# Antibody variants against a Mesorhizobium DUF982 protein

A proline at the start of a helix marks this site on the DUF982 domain-containing protein from Mesorhizobium. A loop leads into it, and the helical surface beyond mixes hydrophobic and acidic side chains. The binder is an antibody Fv.

Target sequence: MLRRRFNRTCLSPHDLDICERVFDQVCADEQLDPLDPDTEILAVMVVAIFRNAHTSERELLEAVRSRRQKVAGTAH

Starting Fv: VH: QVQLVQSGAEVKKPGASVKVSCKASGYGFRSYVINWVRQAPGQGLEWMGYIARLFGVTIYAQKVQGRVTMTADTSTSTAYMDLRSLRSDDTAVYYCARAASRKSGASLGVWGQGTTVTVSS VL: DIVMTQTPLSLSVTPGQPASISCKSSQSLLFSDGNTSLYWYLQKPGQPPQLLIYEVSNRASGVPDRFSGSGSGTDFTLKISRVEAEDVGIYYCMQAVFLPYTFGQGTKVEIK

Here is the predicted structure of the unmutated complex.
Amino acid sequence: MLRRRFNRTCLSPHDLDICERVFDQVCADEQLDPLDPDTEILAVMVVAIFRNAHTSERELLEAVRSRRQKVAGTAH
Amino acid sequence: QVQLVQSGAEVKKPGASVKVSCKASGYGFRSYVINWVRQAPGQGLEWMGYIARLFGVTIYAQKVQGRVTMTADTSTSTAYMDLRSLRSDDTAVYYCARAASRKSGASLGVWGQGTTVTVSS
Amino acid sequence: DIVMTQTPLSLSVTPGQPASISCKSSQSLLFSDGNTSLYWYLQKPGQPPQLLIYEVSNRASGVPDRFSGSGSGTDFTLKISRVEAEDVGIYYCMQAVFLPYTFGQGTKVEIK
């Protein structure tokens, strides 16, 4: 099951800083403008993945990248 | 220049509500966390919560949970703090504060000028 | 809630002399990634607070190098190497490692 005390409905500011840095890195990797409203979907996904099990920046980035690669792989 | 400009002073009776506005300029409003902090007369600082509009996250301090609503309107670059069921111990100066950088959301780097709310019977 | 205890609560300093303010947390603020969200603010008379030090020891933009922060775990210190008249005000430490964010009770610094 989820790491029970790591499934957070309350995110500390440190947790949000991690989410922010991962969001920015993925935007840079994919040449997305972080100010583009369409990136809100990515931001929500980052938080959703973080809440389910991931607590370190490296772990979160790897999980987001893996999810993004699967989506990109199905495009053609 | 990054600025946070707050609404004017309010005088309220116990049981009323107050809504303080915090108008932001000079930066990408959606992308920065806005914190709310209050200071009772002659007292220290008390954190009330934050709104992280980009991520759709809002967190309230337990002491005010159930009485406070924090919102953000990206079309007007304005954050709001609505405090209900006011008591005399809610008398304070209320500040909004933006993080100094997106990478440090808790670093209260840019502060509004403060809004005095007086609750008196 | 994490209690942040500042000492002294009031400090009267001759201009040009050093000052030191202690901030102790009721629990360790050591985090597994090595970063500690421990901040120092100055509230000058009649002004909102302003950020001095972020993450224990980093000076915020525009803060003179006479201000320095240090510490780890539960014990943190703000030092002013040479106090100047413009440094008068109330100094607060704040932790943001655990919710809710909590501030110390403040240290008033005056010139004597």

All structures and changes in binding here are computed, not measured. Numbering runs sequentially along each chain, and binder residues are always marked heavy or light. Each design is compared with the baseline, the best variant so far.

## The helix start and its surroundings

Design 1 is light D33Y + light L99R. Light Asp33 touches and hydrogen-bonds to target His14, while light Leu99 rests on target Ser12 and Pro13. The pair would seem to leave predicted affinity far lower. The complex cannot be modelled reliably, so contacts do not explain the loss.

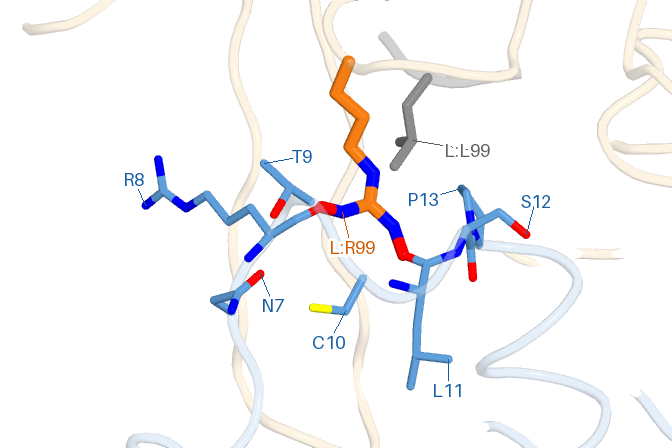
Light L99R beside target Cys10 to Pro13, with the old side chain gray, the new one orange and target residues blue. Only one of the repeated predictions is pictured each time, with dashes for its possible hydrogen bonds; the text follows the consensus of the predictions, so the two can differ.

Design 2 is heavy Y50A + light Y101F. Heavy Tyr50 hydrogen-bonds to the backbone of target Leu11 and lies against Leu16, and light Tyr101 touches target Pro13. With both swaps, the complex is expected to be far less stable. No dependable pose emerges. Alanine cannot make the tyrosine's hydrogen bond, which may matter, but neither swap is isolated.

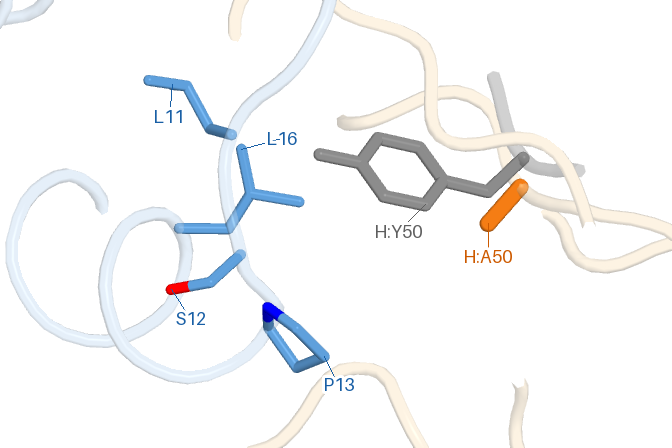
Heavy Y50A with target Leu11, Ser12, Pro13 and Leu16.

Design 3, heavy L54E + light Y101K, replaces a leucine lying on target Phe23 and Ala43 and the tyrosine on target Pro13. It is predicted to render the Fv a far less potent binder. The pose is uncertain, though placing charges at two hydrophobic contacts could be costly, especially an acid near target Glu20 and Glu40.

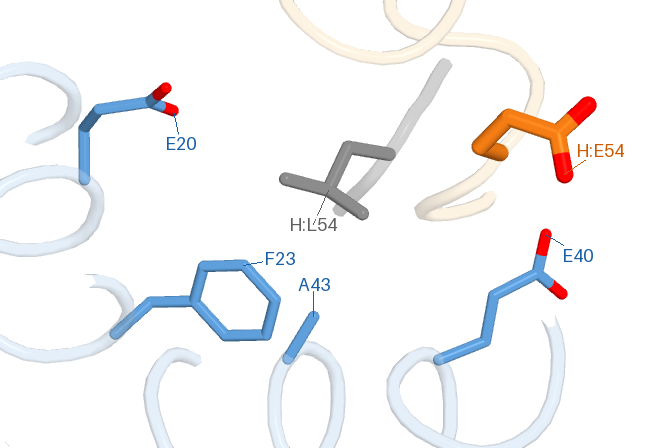
Heavy L54E laid onto the baseline pose, with target Glu20, Phe23, Glu40 and Ala43.

Design 4 is heavy A106F + light A96E. Heavy Ala106 grazes target Pro13 and Asp17, and light Ala96 sits against the same proline. Computed affinity comes out lower. Without a trustworthy pose, crowding or unwelcome charge near the proline is only a guess.

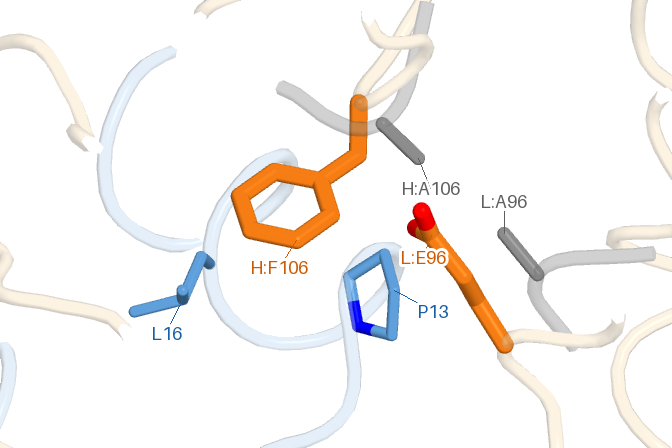
Heavy A106F + light A96E with target Pro13 and Leu16.

## The heavy-chain loops and the acidic face

Design 5, heavy R30F, replaces an arginine that hydrogen-bonds to the backbone of target Pro34 and Leu35. The modelled complex is about as stable as before. The phenylalanine lies on target Asp36 and Pro37, while heavy Tyr27 and heavy Ser31 pick up hydrogen bonds nearby. Bonds to target Asp17 and His14 disappear, so gains and losses may cancel. The starting Fv remains the baseline.

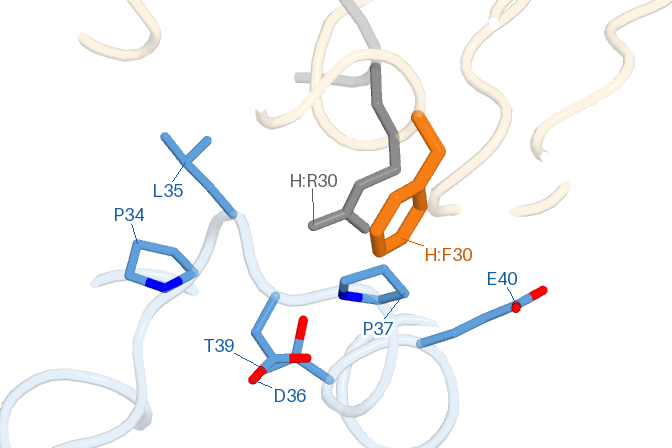
Heavy R30F beside target Pro34 to Pro37.

Design 6 is heavy G105H in CDR-H3, where the glycine's backbone hydrogen-bonds to target Asp17. The swap renders the binder far more potent in the prediction. Histidine keeps that bond, settles against target Leu16, Asp17 and Glu20, and hydrogen-bonds to Glu20. Filling empty space with a polar ring probably outweighs the bond lost between light Asp33 and target His14. This becomes the baseline.

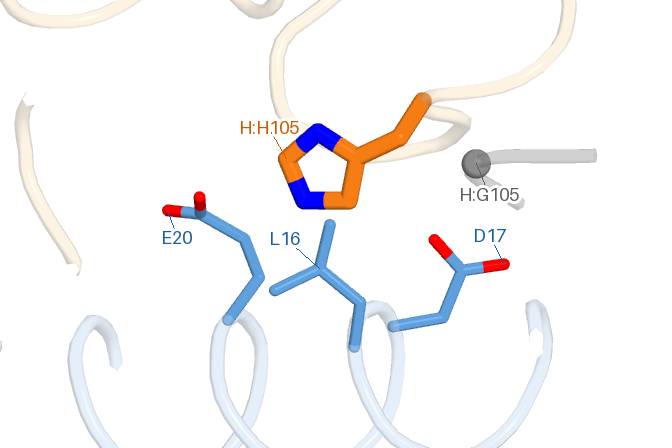
Heavy G105H with target Leu16, Asp17 and Glu20.

Design 7 is heavy L54K + light F98Q. Heavy Leu54 in CDR-H2 touches target Phe23 and Ala43, whereas light Phe98 has no lasting target contact. It would seem that the pair leaves predicted affinity higher. Lysine keeps both contacts and adds a salt bridge to target Glu20, although heavy Phe55 and heavy His105 lose some packing. Light Gln98 also makes no stable contact, so the lysine is the likelier cause, but it is not tested alone. Both swaps carry forward.

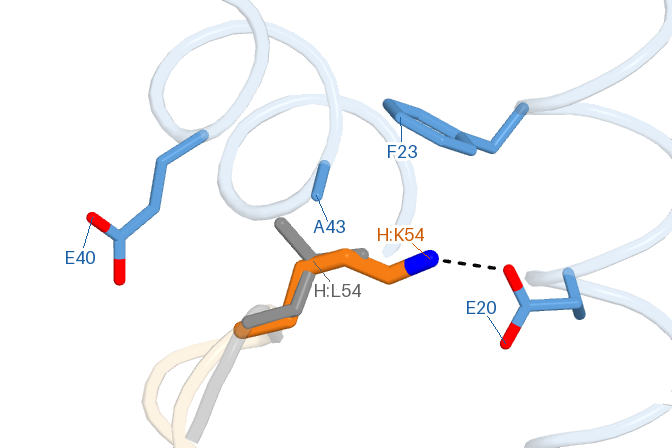
Heavy L54K with target Glu20, Phe23, Glu40 and Ala43.

Design 8, heavy Y50E, changes only the tyrosine that meets the target's Leu11 backbone and Leu16. Assuming the binder acquires it, the complex is predicted to be less stable. Glutamate loses the hydrogen bond and only brushes target Leu16, though heavy Ile59 gains contact with target Leu11. The position appears to need tyrosine's reach and ring.

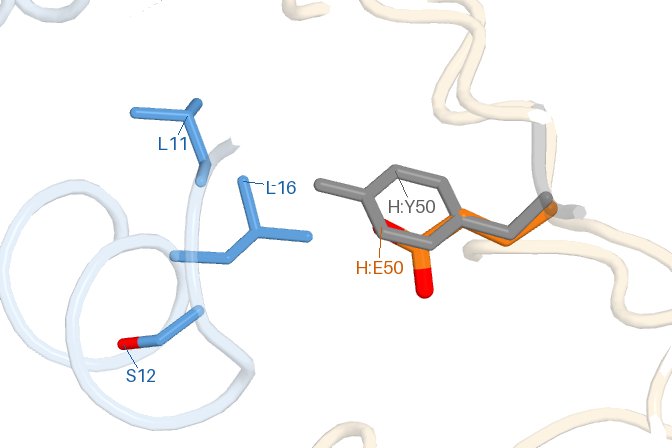
Heavy Y50E with target Leu11, Ser12 and Leu16.

Design 9 is heavy R102S. The arginine forms salt bridges with target Glu20 and Asp24 and leans on Glu20 and Leu35. The swap renders the modelled binder neither more nor less potent. Serine hardly reaches target Glu20, but neighbouring heavy Lys103 forms a salt bridge there, which may compensate. The baseline keeps the arginine.

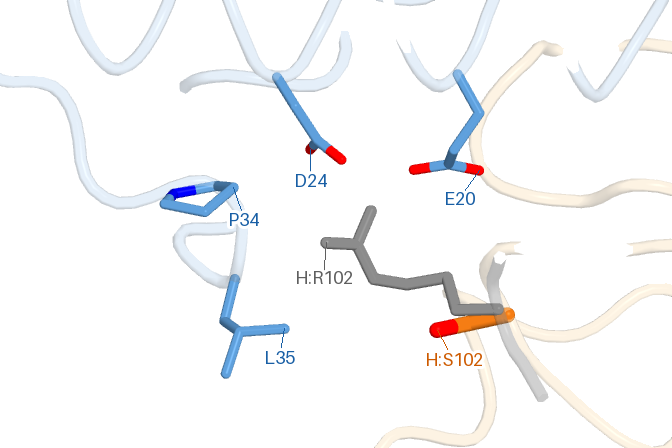
Heavy R102S with target Glu20, Asp24, Pro34 and Leu35.

Design 10 is heavy S104D + heavy A106Y. Heavy Ser104 skims target Asp17, and heavy Ala106 now rests on target Pro13. The pair would seem to leave computed affinity far lower. The aspartate finds no steady partner, while the tyrosine touches target Pro13 and Asp17 and hydrogen-bonds to His14. Those added contacts do not explain the drop. Repulsion from the acidic face or strain from the larger ring might.

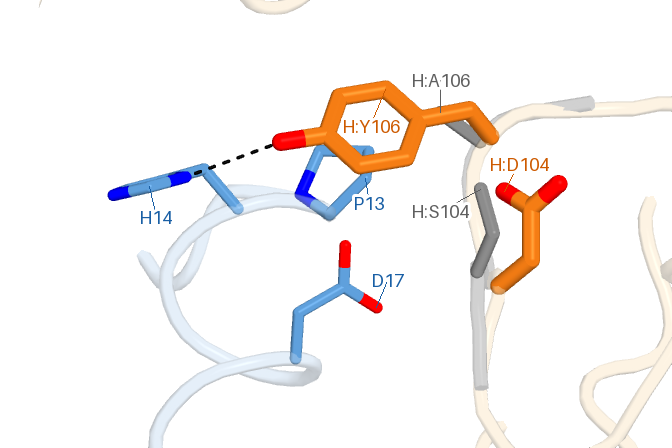
Heavy S104D + heavy A106Y with target Pro13, His14 and Asp17.

## The light chain at target Pro13 and His14

Design 11, light Y101L, replaces the CDR-L3 tyrosine on target Pro13. With this swap, the complex is expected to be more stable. Leucine keeps the proline contact, and light Ser37 comes to lie against target His14. A smaller, still hydrophobic side chain may let the light chain sit closer. This becomes the baseline.

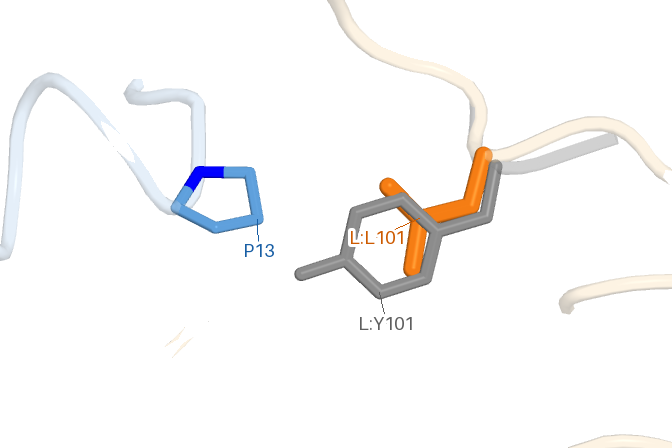
Light Y101L with target Pro13.

Design 12 is light F31D in CDR-L1, where the phenylalanine covers target His14 and Ile18. Predicted binding potency is essentially unchanged, and the swap is not kept. Aspartate retains only the His14 contact. Light Ser32 and light Asp33 engage that histidine as light Ser37 lets go, and light Asp33 nears the like charge of target Glu57. The loop seems able to trade one set of contacts for another.

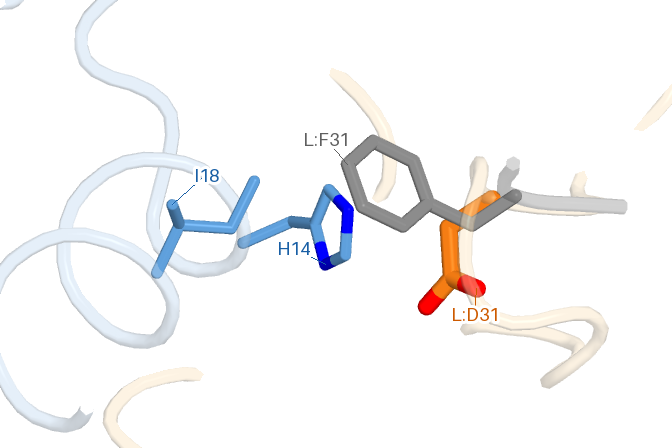
Light F31D with target His14 and Ile18.

## The helix face at target Leu16 and the adjoining loop

Design 13 is heavy Y50R + heavy S104I. The tyrosine holds the target's Leu11 backbone and Leu16, and the serine grazes target Asp17. It would seem that predicted affinity ends up lower. The pose shifts, with arginine scarcely meeting target Leu16, while isoleucine touches target Leu16 and Glu20 and bonds to Glu20 through its own backbone. Among other rearrangements, heavy Lys54 loses its salt bridge. The lost anchors plausibly outweigh the new packing, though the swaps cannot be judged separately.

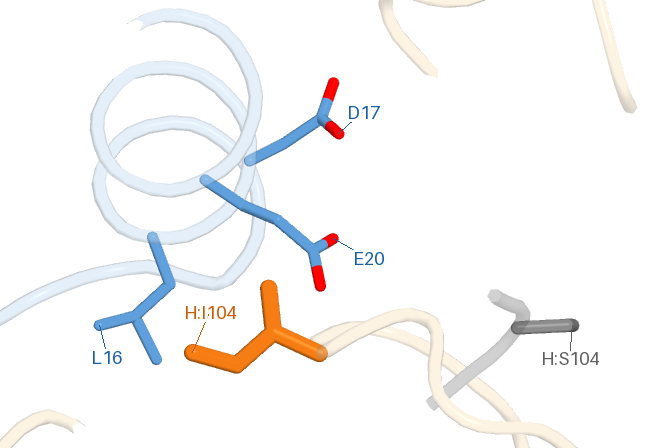
Heavy S104I with target Leu16, Asp17 and Glu20, the baseline binder laid onto the new pose.

Design 14 is heavy R102V + heavy H105L. The arginine pairs with target Glu20 and Asp24. The histidine lies over target Pro13, Leu16 and Asp17, bonding to Asp17 by its backbone and also to Glu20. Given both swaps, the modelled complex is less stable. Valine only brushes target Asp17 and Glu20. Leucine keeps the backbone bond and some packing but loses the Glu20 bond, and heavy Lys103 parts from target Asp24. The target's acids are probably left short of partners.

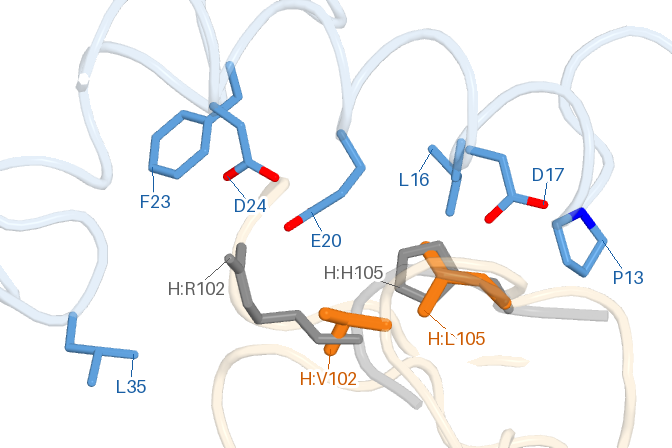
Heavy R102V + heavy H105L with target Pro13, Leu16, Asp17, Glu20 and Asp24.

Design 15, heavy H105I, changes only that histidine, with its contacts from target Pro13 to Glu20. It is predicted to render the binder less potent. Isoleucine still touches target Pro13 and Leu16 and keeps the backbone bond to Asp17, but its side chain cannot bond to Glu20. Light Ser37 also releases target His14. Hydrophobic bulk alone apparently does not replace the polar ring.

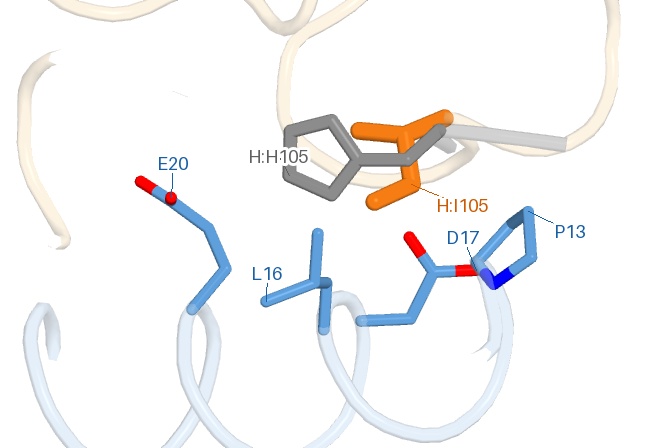
Heavy H105I with target Pro13, Leu16, Asp17 and Glu20.

Design 16, light L99V, shortens a leucine lying along target Cys10, Leu11 and Ser12. The swap would seem to leave predicted affinity about where it was. Valine reaches only target Cys10, which suggests that the rest of this packing adds little. The baseline keeps the leucine.

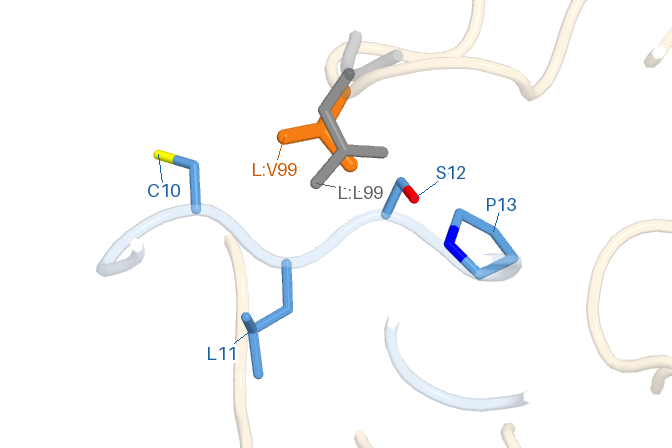
Light L99V beside target Cys10 to Pro13.

## The whole interface

The best of the series is design 11, which carries heavy L54K + heavy G105H + light F98Q + light Y101L. It is predicted to bind far better than the starting Fv, and its interface is modelled with confidence.

Its sequence: VH: QVQLVQSGAEVKKPGASVKVSCKASGYGFRSYVINWVRQAPGQGLEWMGYIARKFGVTIYAQKVQGRVTMTADTSTSTAYMDLRSLRSDDTAVYYCARAASRKSHASLGVWGQGTTVTVSS VL: DIVMTQTPLSLSVTPGQPASISCKSSQSLLFSDGNTSLYWYLQKPGQPPQLLIYEVSNRASGVPDRFSGSGSGTDFTLKISRVEAEDVGIYYCMQAVQLPLTFGQGTKVEIK

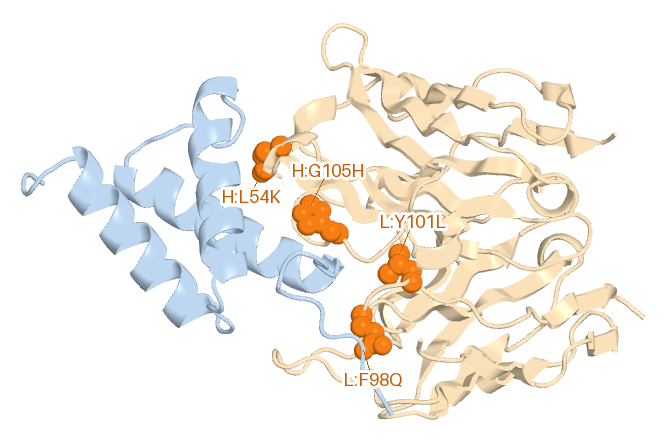
The final complex, with the target pale blue, the binder pale orange and side chains that differ from the start as orange spheres.

The predictions favor positive charges and hydrogen-bond donors facing target Asp17, Glu20 and Asp24. Histidine suits heavy 105, where it both packs and bonds, and lysine at heavy 54 appears to combine hydrophobic contact with a salt bridge. Tyrosine is preferred at heavy 50, against the target's Leu11 backbone and Leu16, and leucine at light 101, against target Pro13. Heavy Phe55 on the target's helices and heavy Arg53 at target Glu40 also form part of the interface, but are never varied.

Heavy 30, heavy 102, light 31 and light 99 each tolerate the single swap tried. The predictions disfavor replacing heavy Tyr50 or trading heavy His105 for an aliphatic residue. Paired swaps also argue, less firmly, against acids at heavy 54 or heavy 104, large rings at heavy 106, and new charges around target Pro13.